# Exploring a nanobody interface with an HxlR-type protein

The target was an HTH hxlR-type domain-containing protein from Limosilactobacillus.

Target sequence: MTEKKDECGVKYTLDVLEDRWQPRIIFWLGFRPFTIEELHQLLPDLTDVALNEEITSLQKLRIVNPVVDEENKYSLTDDGNDLRNMVLIMSVWGRQQMDDSANRVSTQIIEPEKDASMSELIKYNEKLNEYM

Starting nanobody, numbered sequentially along the chain: QVQLVESGGGLVQPGGSLRLSCAASGFSFDIYTMNWVRQPPGKGLEWVSAISRSGKRIYYADSVEGRFTIIRDNDKKMVYLQMTSLKTEDTAVYYCARVYGFYNPGDTSYIVPEGQGTQVTVSS

Here is the predicted structure of the unmutated complex.
Amino acid sequence: MTEKKDECGVKYTLDVLEDRWQPRIIFWLGFRPFTIEELHQLLPDLTDVALNEEITSLQKLRIVNPVVDEENKYSLTDDGNDLRNMVLIMSVWGRQQMDDSANRVSTQIIEPEKDASMSELIKYNEKLNEYM
Amino acid sequence: QVQLVESGGGLVQPGGSLRLSCAASGFSFDIYTMNWVRQPPGKGLEWVSAISRSGKRIYYADSVEGRFTIIRDNDKKMVYLQMTSLKTEDTAVYYCARVYGFYNPGDTSYIVPEGQGTQVTVSS
Repeated sequence: MTEKKDECGVKYTLDVLEDRWQPRIIFWLGFRPFTIEELHQLLPDLTDVALNEEITSLQKLRIVNPVVDEENKYSLTDDGNDLRNMVLIMSVWGRQQMDDSANRVSTQIIEPEKDASMSELIKYNEKLNEYM
Repeated sequence: QVQLVESGGGLVQPGGSLRLSCAASGFSFDIYTMNWVRQPPGKGLEWVSAISRSGKRIYYADSVEGRFTIIRDNDKKMVYLQMTSLKTEDTAVYYCARVYGFYNPGDTSYIVPEGQGTQVTVSS
């Protein structure tokens, strides 16, 4: 991490989000709490070791906390929820800038149903890839 | 197994005070934003207040700001609503409710009461 006292707040935030996988982990952990196993199913390009390293990094940043009395299950902190909202806004704004103006669709990211199964959430990733 | 039990309501004169309590069990209380919502007679749900999981972020509806205070105690799994300067328009059944993840404060579309509520009646 860059030395914090000489860094502006925007640069600090961009440094946190620079990692390829952290915006997606933050997205999912704001949808509901997940175990590491479940997160791996949602992020199949990461090994379990790499995913654990990402989670450890987010814990050090106070973005993610383990859920009390549940093994390998994680949730966002209040700061993590704030960061997730910023990621969602950045994702939509960025997509709109990248799309051809004639076919641009002004949207927000439509999240899965709260009771969606893991197979439904895995399929939802195809839609999420349009934004992240 | 999830339970939210509201209590502390009653009959009070305008200008009076009440403190509502909400006892939570059966879920990981400390990862949820907690809300108070109310249902006035013959009307739909109206959002009152919210408090984030850590308590760092607190929100009030314009109609109650300055008169109501929301408090949570994660160790005891309790949420409170301290009400002062009560008005007749505060008459309602009050519910506490939990929300996980992103939400817009004040938007009741994400809020489903899970308890019986507690009746607050403000009347001369």

All structures and outcomes here were computed rather than measured, and real binding may differ.

## The strand and loop around target Ser75 and Thr77

The first candidate was Ile31Tyr+Arg53Lys. The binder's Ile31 rested against target Ser75, while its Arg53 lay along target Thr77 and Asp78, hydrogen bonding to Ser75, to the Leu76 backbone and, through its own backbone, to Asp78. Predicted engagement of the target waned sharply. The variant could not be placed reliably. Tyrosine may have been too bulky, or lysine a poor substitute for arginine, but the effects could not be separated.

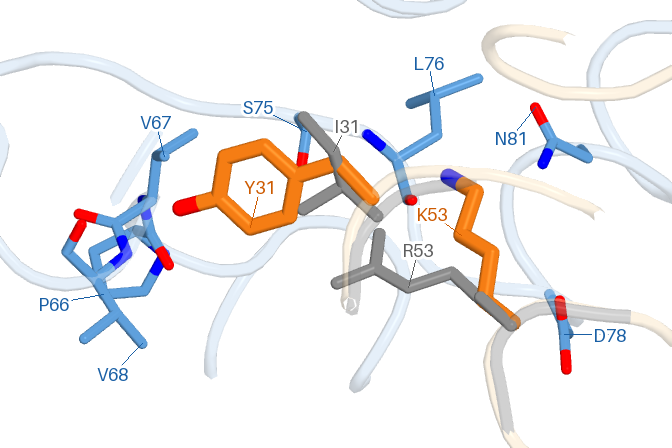
Ile31Tyr+Arg53Lys laid onto the baseline pose near target Val67, Ser75 and Asp78, with old side chains gray, new ones orange and target residues blue. Only one of the repeated predictions is pictured each time, with dashes for its possible hydrogen bonds; the text goes by what most predictions agree on, which may be fewer bonds.

Arg53Pro replaced the same hydrogen-bonding arginine with a compact ring. Binding probably improved, according to the prediction, and this became the baseline. Proline only grazed target Asp78 and kept none of the hydrogen bonds, so the contacts did not explain the gain. Its rigidity may have suited the loop.

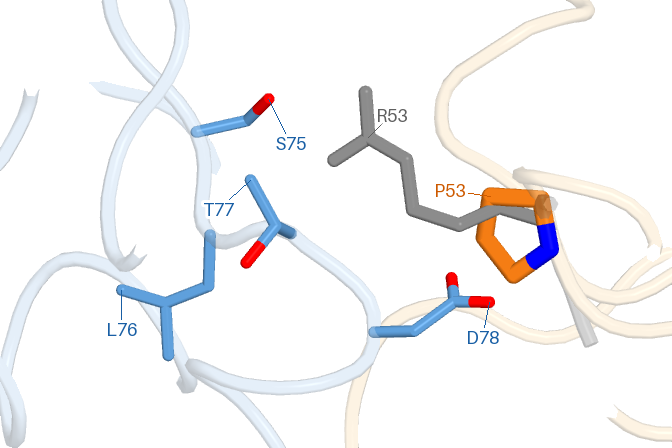
Arg53Pro beside target Ser75, Leu76, Thr77 and Asp78.

## The binder's CDR2 and CDR3 loops

Tyr103Phe removed a hydroxyl from a CDR3 residue that had no consistent contact with the target. With this mutation applied, modelled binding went up, and Phe103 joined the baseline. It made no lasting contact either, so any benefit was presumably indirect, perhaps through the shape of the loop.

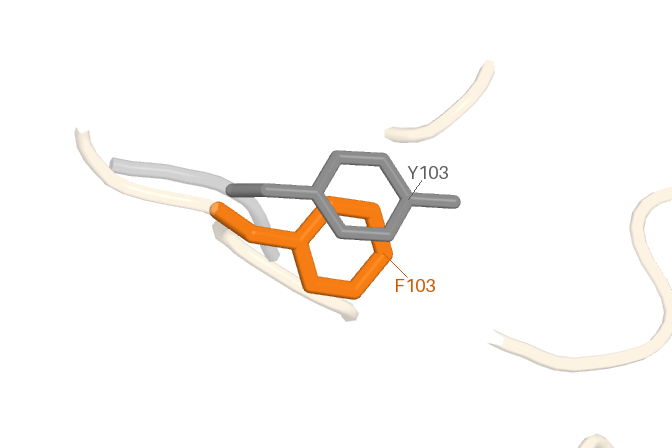
Tyr103Phe, with no target residue near enough to draw.

Arg57Lys changed a CDR2 arginine that leaned on target Asp78 and formed salt bridges with Asp78, Asp79 and Asp82. The mutation was expected to leave the complex about as stable as before, and the baseline stood. Lysine bridged only to target Asp82, and the binder's Lys56 lost a salt bridge to target Asp79. A positive charge near this acidic helix may have been enough, without arginine's wider network.

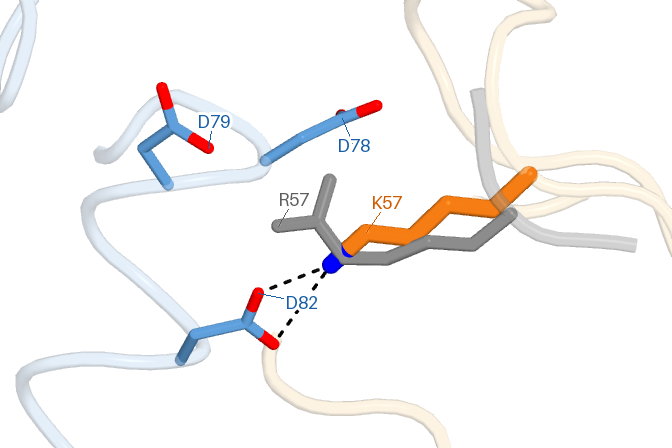
Arg57Lys with target Asp78, Asp79 and Asp82.

Gly101Tyr put a large ring on a CDR3 residue that only brushed target Gly30 and Asn81. Computed engagement fell steeply, and no dependable binding pose emerged. There may have been no room for the ring, or the loop may have needed a backbone shape that glycine adopts more easily.

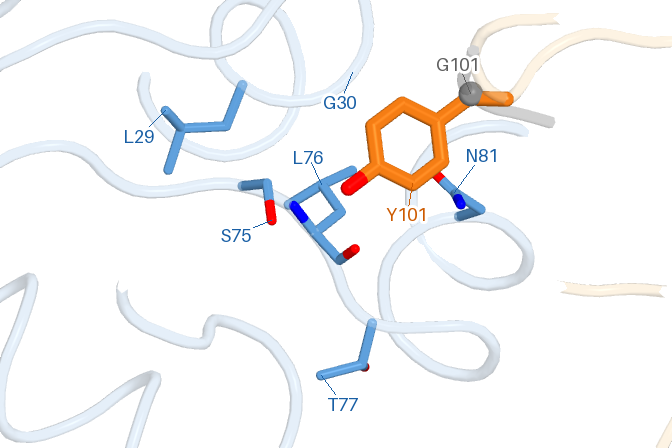
Gly101Tyr laid onto the baseline pose near target Leu29, Gly30, Leu76 and Asn81.

Pro53Gln+Phe102Tyr changed both loops. The proline had skimmed target Asp78, and the phenylalanine had lain against target Asn81, Asp82 and Asn85. Binding was predicted to improve, and both mutations entered the baseline.

Gln53 settled against target Thr77 and Asp78, hydrogen bonding to the Leu76 backbone and, through its own backbone, to Asp78. Tyr102 kept the old ring's partners. Elsewhere, binder Gly101 gained a backbone hydrogen bond to target Asn81, while binder Arg57 let go of target Asp78. The added hydrogen bonds plausibly helped, though this candidate alone could not divide the credit.

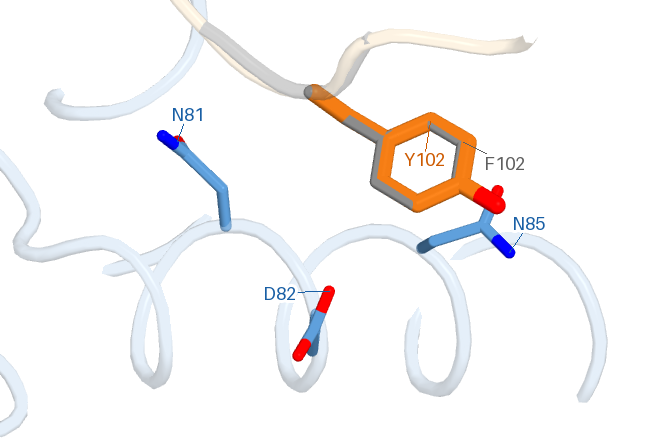
Phe102Tyr beside target Asn81, Asp82 and Asn85.

Ser52Tyr+Ser54Phe replaced the binder serines whose hydroxyls hydrogen bonded to target Asp78, which Ser54 also held through its backbone. With both applied, predicted binding went down. Tyr52 merely rested on Asp78, and Phe54 made glancing contact with target Asn65, Thr77 and Asp78. Binder Gln53 gained a hydrogen bond to Asp78 and Arg57 leaned on it again, while Lys56 lost its bridge to target Asp79. The rings probably could not replace small hydroxyls fitted closely around a carboxylate.

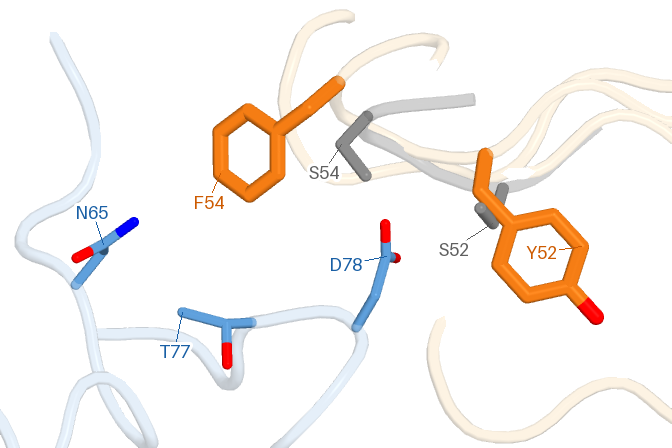
Ser52Tyr+Ser54Phe with target Asn65, Thr77 and Asp78.

## The surfaces around target Pro33 and Val68

Tyr100Lys altered a CDR3 tyrosine that nestled against the target from Leu29 through Pro33, touched its Ser75 and hydrogen bonded to the Leu29 backbone. The mutation was expected to weaken the complex greatly. The variant had no trustworthy placement on the target. A flexible, charged chain was probably a poor replacement for a broad ring that combined packing with a well-positioned hydroxyl.

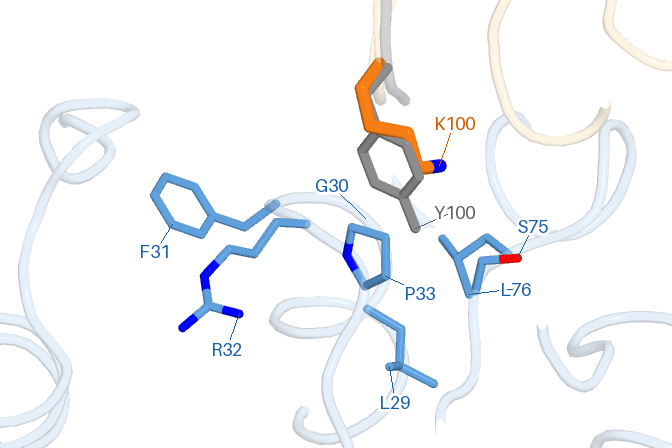
Tyr100Lys laid onto the baseline pose beside target Leu29 through Pro33, Ser75 and Leu76.

Asp30Met changed a binder residue that scarcely reached target Val68. Modelled engagement persisted essentially unchanged, so the baseline kept aspartate. Methionine made fuller contact with the valine, a reasonable hydrophobic pairing, but the patch may have been too peripheral to matter.

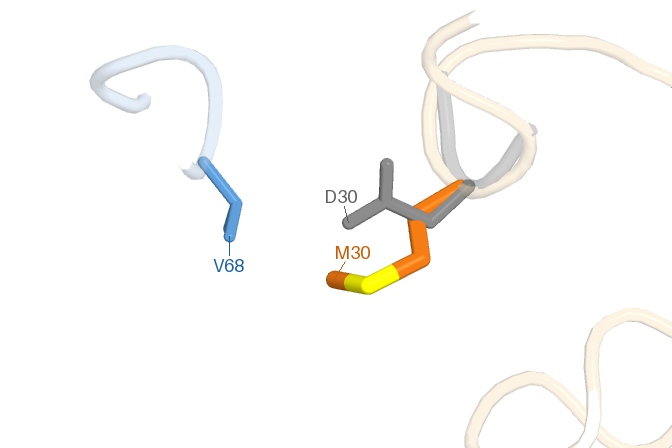
Asp30Met next to target Val68.

## The acidic helix beginning at target Asp78

Gln53Ala+Tyr102Phe trimmed the glutamine that contacted target Leu76, Thr77 and Asp78, and removed the hydroxyl from the ring lying on target Asn81, Asp82 and Asn85. Predicted binding deteriorated markedly. Ala53 kept only its backbone hydrogen bond to Asp78, and Phe102 touched only Asn85. Binder Gly101 lost its bond to target Asn81 and Lys56 its bridge to target Asp79, although Arg57 regained packing and a salt bridge with Asp78. Both loops appeared to loosen, but neither mutation could yet be singled out.

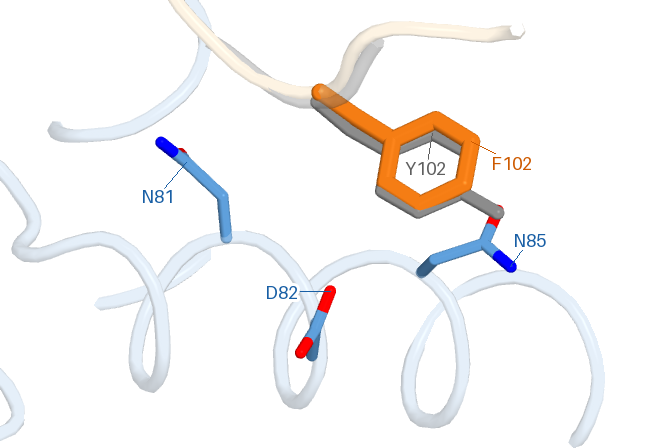
Tyr102Phe with target Asn81, Asp82 and Asn85.

Gly55Asn added a side chain where the binder lightly brushed target Asp78. With it in place, computed binding stayed flat, and the mutation was not kept. Asn55 found no regular partner, binder Arg57 came to rest on Asp78, and Lys56 lost its bridge to target Asp79. Position 55 seemed to contribute little directly.

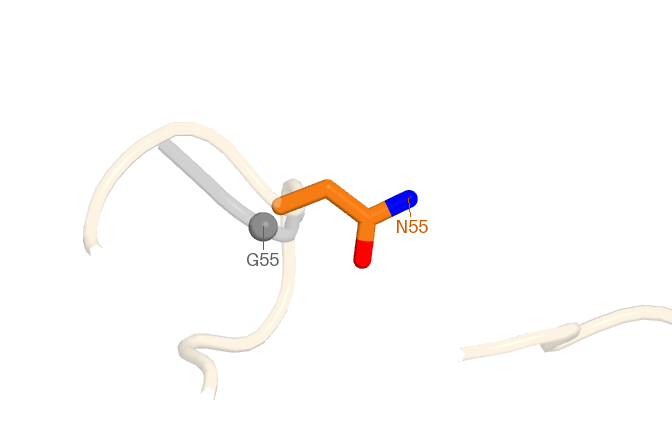
Gly55Asn, with no target residue close enough to show.

Gln53Ala by itself shortened the side chain that lay along target Thr77 and Asp78 and bonded to the Leu76 backbone. This was expected to weaken the complex. Again only the backbone bond to Asp78 survived, with the same shifts at binder Lys56 and Arg57 as in Gln53Ala+Tyr102Phe, suggesting that glutamine's side chain contributed.

The loss was smaller than for that double mutant, however, and binder Gly101 kept its bond to target Asn81. Since the two candidates differed only at position 102, tyrosine appeared preferable to phenylalanine there, at least alongside Ala53, perhaps because it seated CDR3 better on the helix.

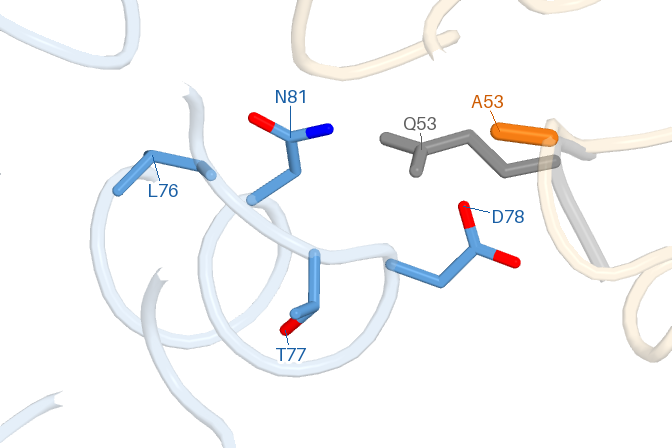
Gln53Ala beside target Leu76, Thr77, Asp78 and Asn81.

Gln53Tyr+Ser54Asn replaced both the glutamine bonded to target Leu76 and Asp78 and the serine bonded to Asp78. Predicted engagement dropped sharply. Tyr53 still lay against target Thr77 and Asp78, but Asn54 hardly reached the aspartate, and neither retained a hydrogen bond. Binder Lys56 also lost its bridge to target Asp79. The missing hydrogen bonds were the likely cause, although each mutation's share was unknown.

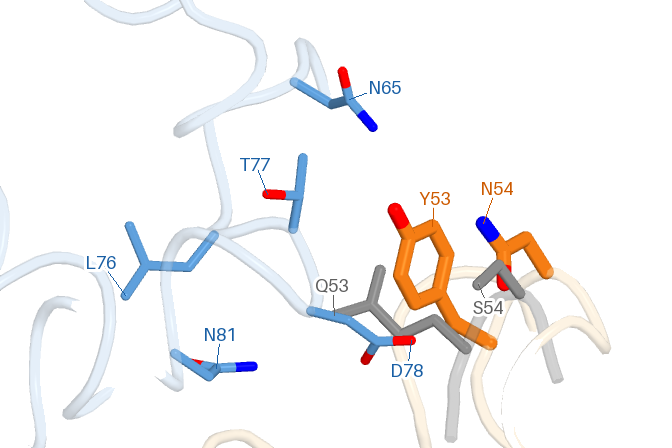
Gln53Tyr+Ser54Asn among target Asn65, Leu76, Thr77, Asp78 and Asn81.

## The contacts around target Ser75, Asp78 and Asp79

Ile31Arg exchanged the binder isoleucine resting on target Ser75 for a long, charged side chain. Binding was predicted to deteriorate severely, and the variant found no convincing pose. The site may have favored a compact hydrophobic residue. That would also fit Ile31Tyr+Arg53Lys, although that candidate did not isolate the tyrosine.

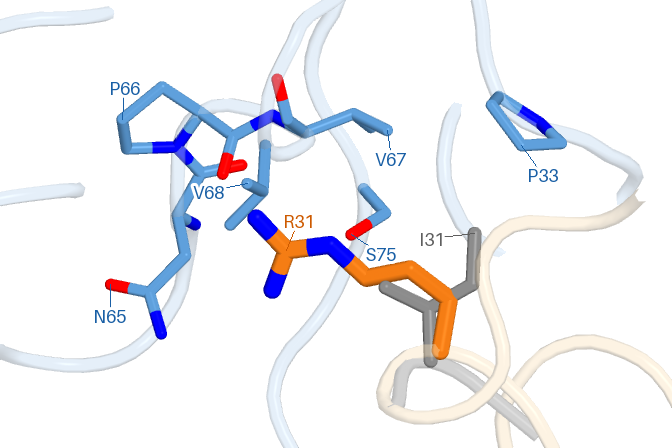
Ile31Arg laid onto the baseline pose near target Pro33, Asn65 through Val68, and Ser75.

Lys56Ile removed a binder lysine that touched target Asp78 and formed a salt bridge with Asp79. With isoleucine there, modelled binding held level, and the baseline was retained. Ile56 had no persistent contact, while binder Arg57 moved against Asp78. The bridge seemed dispensable, as charge pairs exposed to water often are.

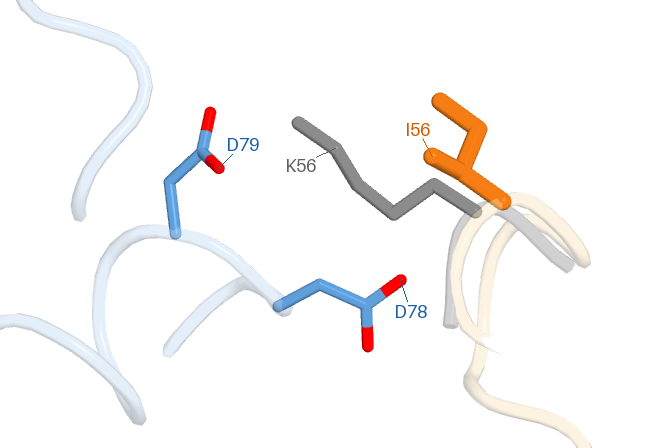
Lys56Ile with target Asp78 and Asp79.

Ser52Thr added a methyl group to a serine that hydrogen bonded to target Asp78. The mutation was expected to leave the strength of the complex much the same, and it was not carried forward. Threonine preserved the bond, and binder Lys56 gained a salt bridge to target Asp82. Together with the earlier aromatic pair, this suggested that a hydroxyl on a short side chain suited position 52.

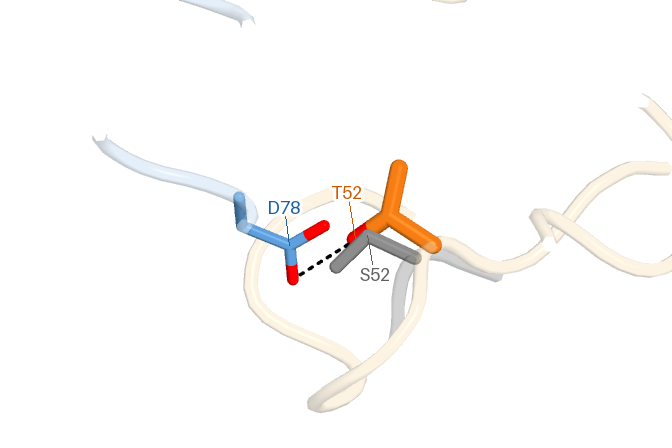
Ser52Thr beside target Asp78.

Asp30Leu+Lys56His changed the binder aspartate that grazed target Val68 and the lysine that contacted target Asp78 and Asp79. Computed engagement remained about the same, leaving the baseline in place. Leu30 still only skimmed the valine, and His56 held no stable contact, while binder Arg57 gained packing and a salt bridge with Asp78. As with the single mutations, both positions appeared tolerant.

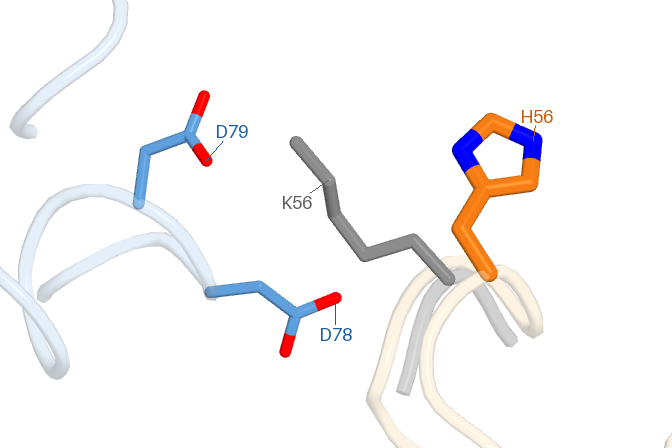
Lys56His with target Asp78 and Asp79.

## What this target wants from a binder

The best design came from the Pro53Gln+Phe102Tyr candidate and differed from the starting nanobody by Arg53Gln+Phe102Tyr+Tyr103Phe. Its predicted binding was far better than at the start, and its interface was modelled with confidence.

Final sequence: QVQLVESGGGLVQPGGSLRLSCAASGFSFDIYTMNWVRQPPGKGLEWVSAISQSGKRIYYADSVEGRFTIIRDNDKKMVYLQMTSLKTEDTAVYYCARVYGYFNPGDTSYIVPEGQGTQVTVSS

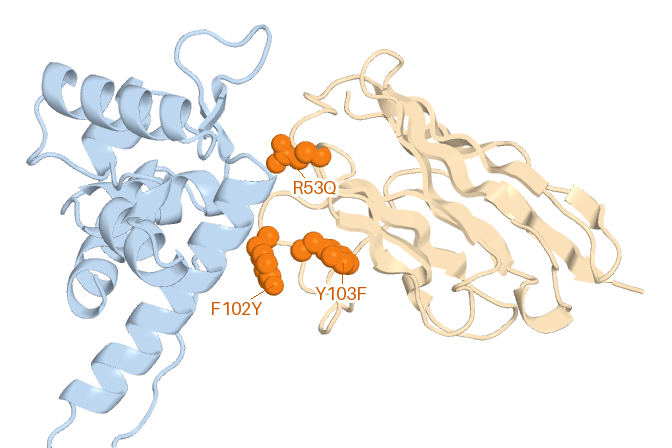
The whole final complex, with the target pale blue, the binder pale orange and the side chains of Arg53Gln+Phe102Tyr+Tyr103Phe as orange spheres.

The predictions favored a binder that surrounded target Asp78 with hydrogen bonds. That meant serine or threonine at binder position 52, serine at 54, and a glutamine at 53 able to reach the backbone of target Leu76. Proline's advantage over arginine at 53 was a reminder that contacts alone did not decide the outcome.

In CDR3, they favored Tyr100 against the target's Leu29 to Pro33 stretch, glycine at 101 beside target Asn81, and tyrosine at 102 along target Asn81, Asp82 and Asn85. Phenylalanine was preferred to tyrosine at 103, despite making no steady contact. In CDR1, the compact, hydrophobic Ile31 was favored against target Ser75. Either arginine or lysine at binder position 57 could pair with target Asp82, while positions 30, 55 and 56 accepted the substitutions tried without benefit.

The predictions argued against long, charged side chains at binder positions 31 and 100, a bulky ring at 101, trimming Gln53 to alanine, and combinations that traded the close hydrogen bonds of positions 52 to 54 for larger side chains.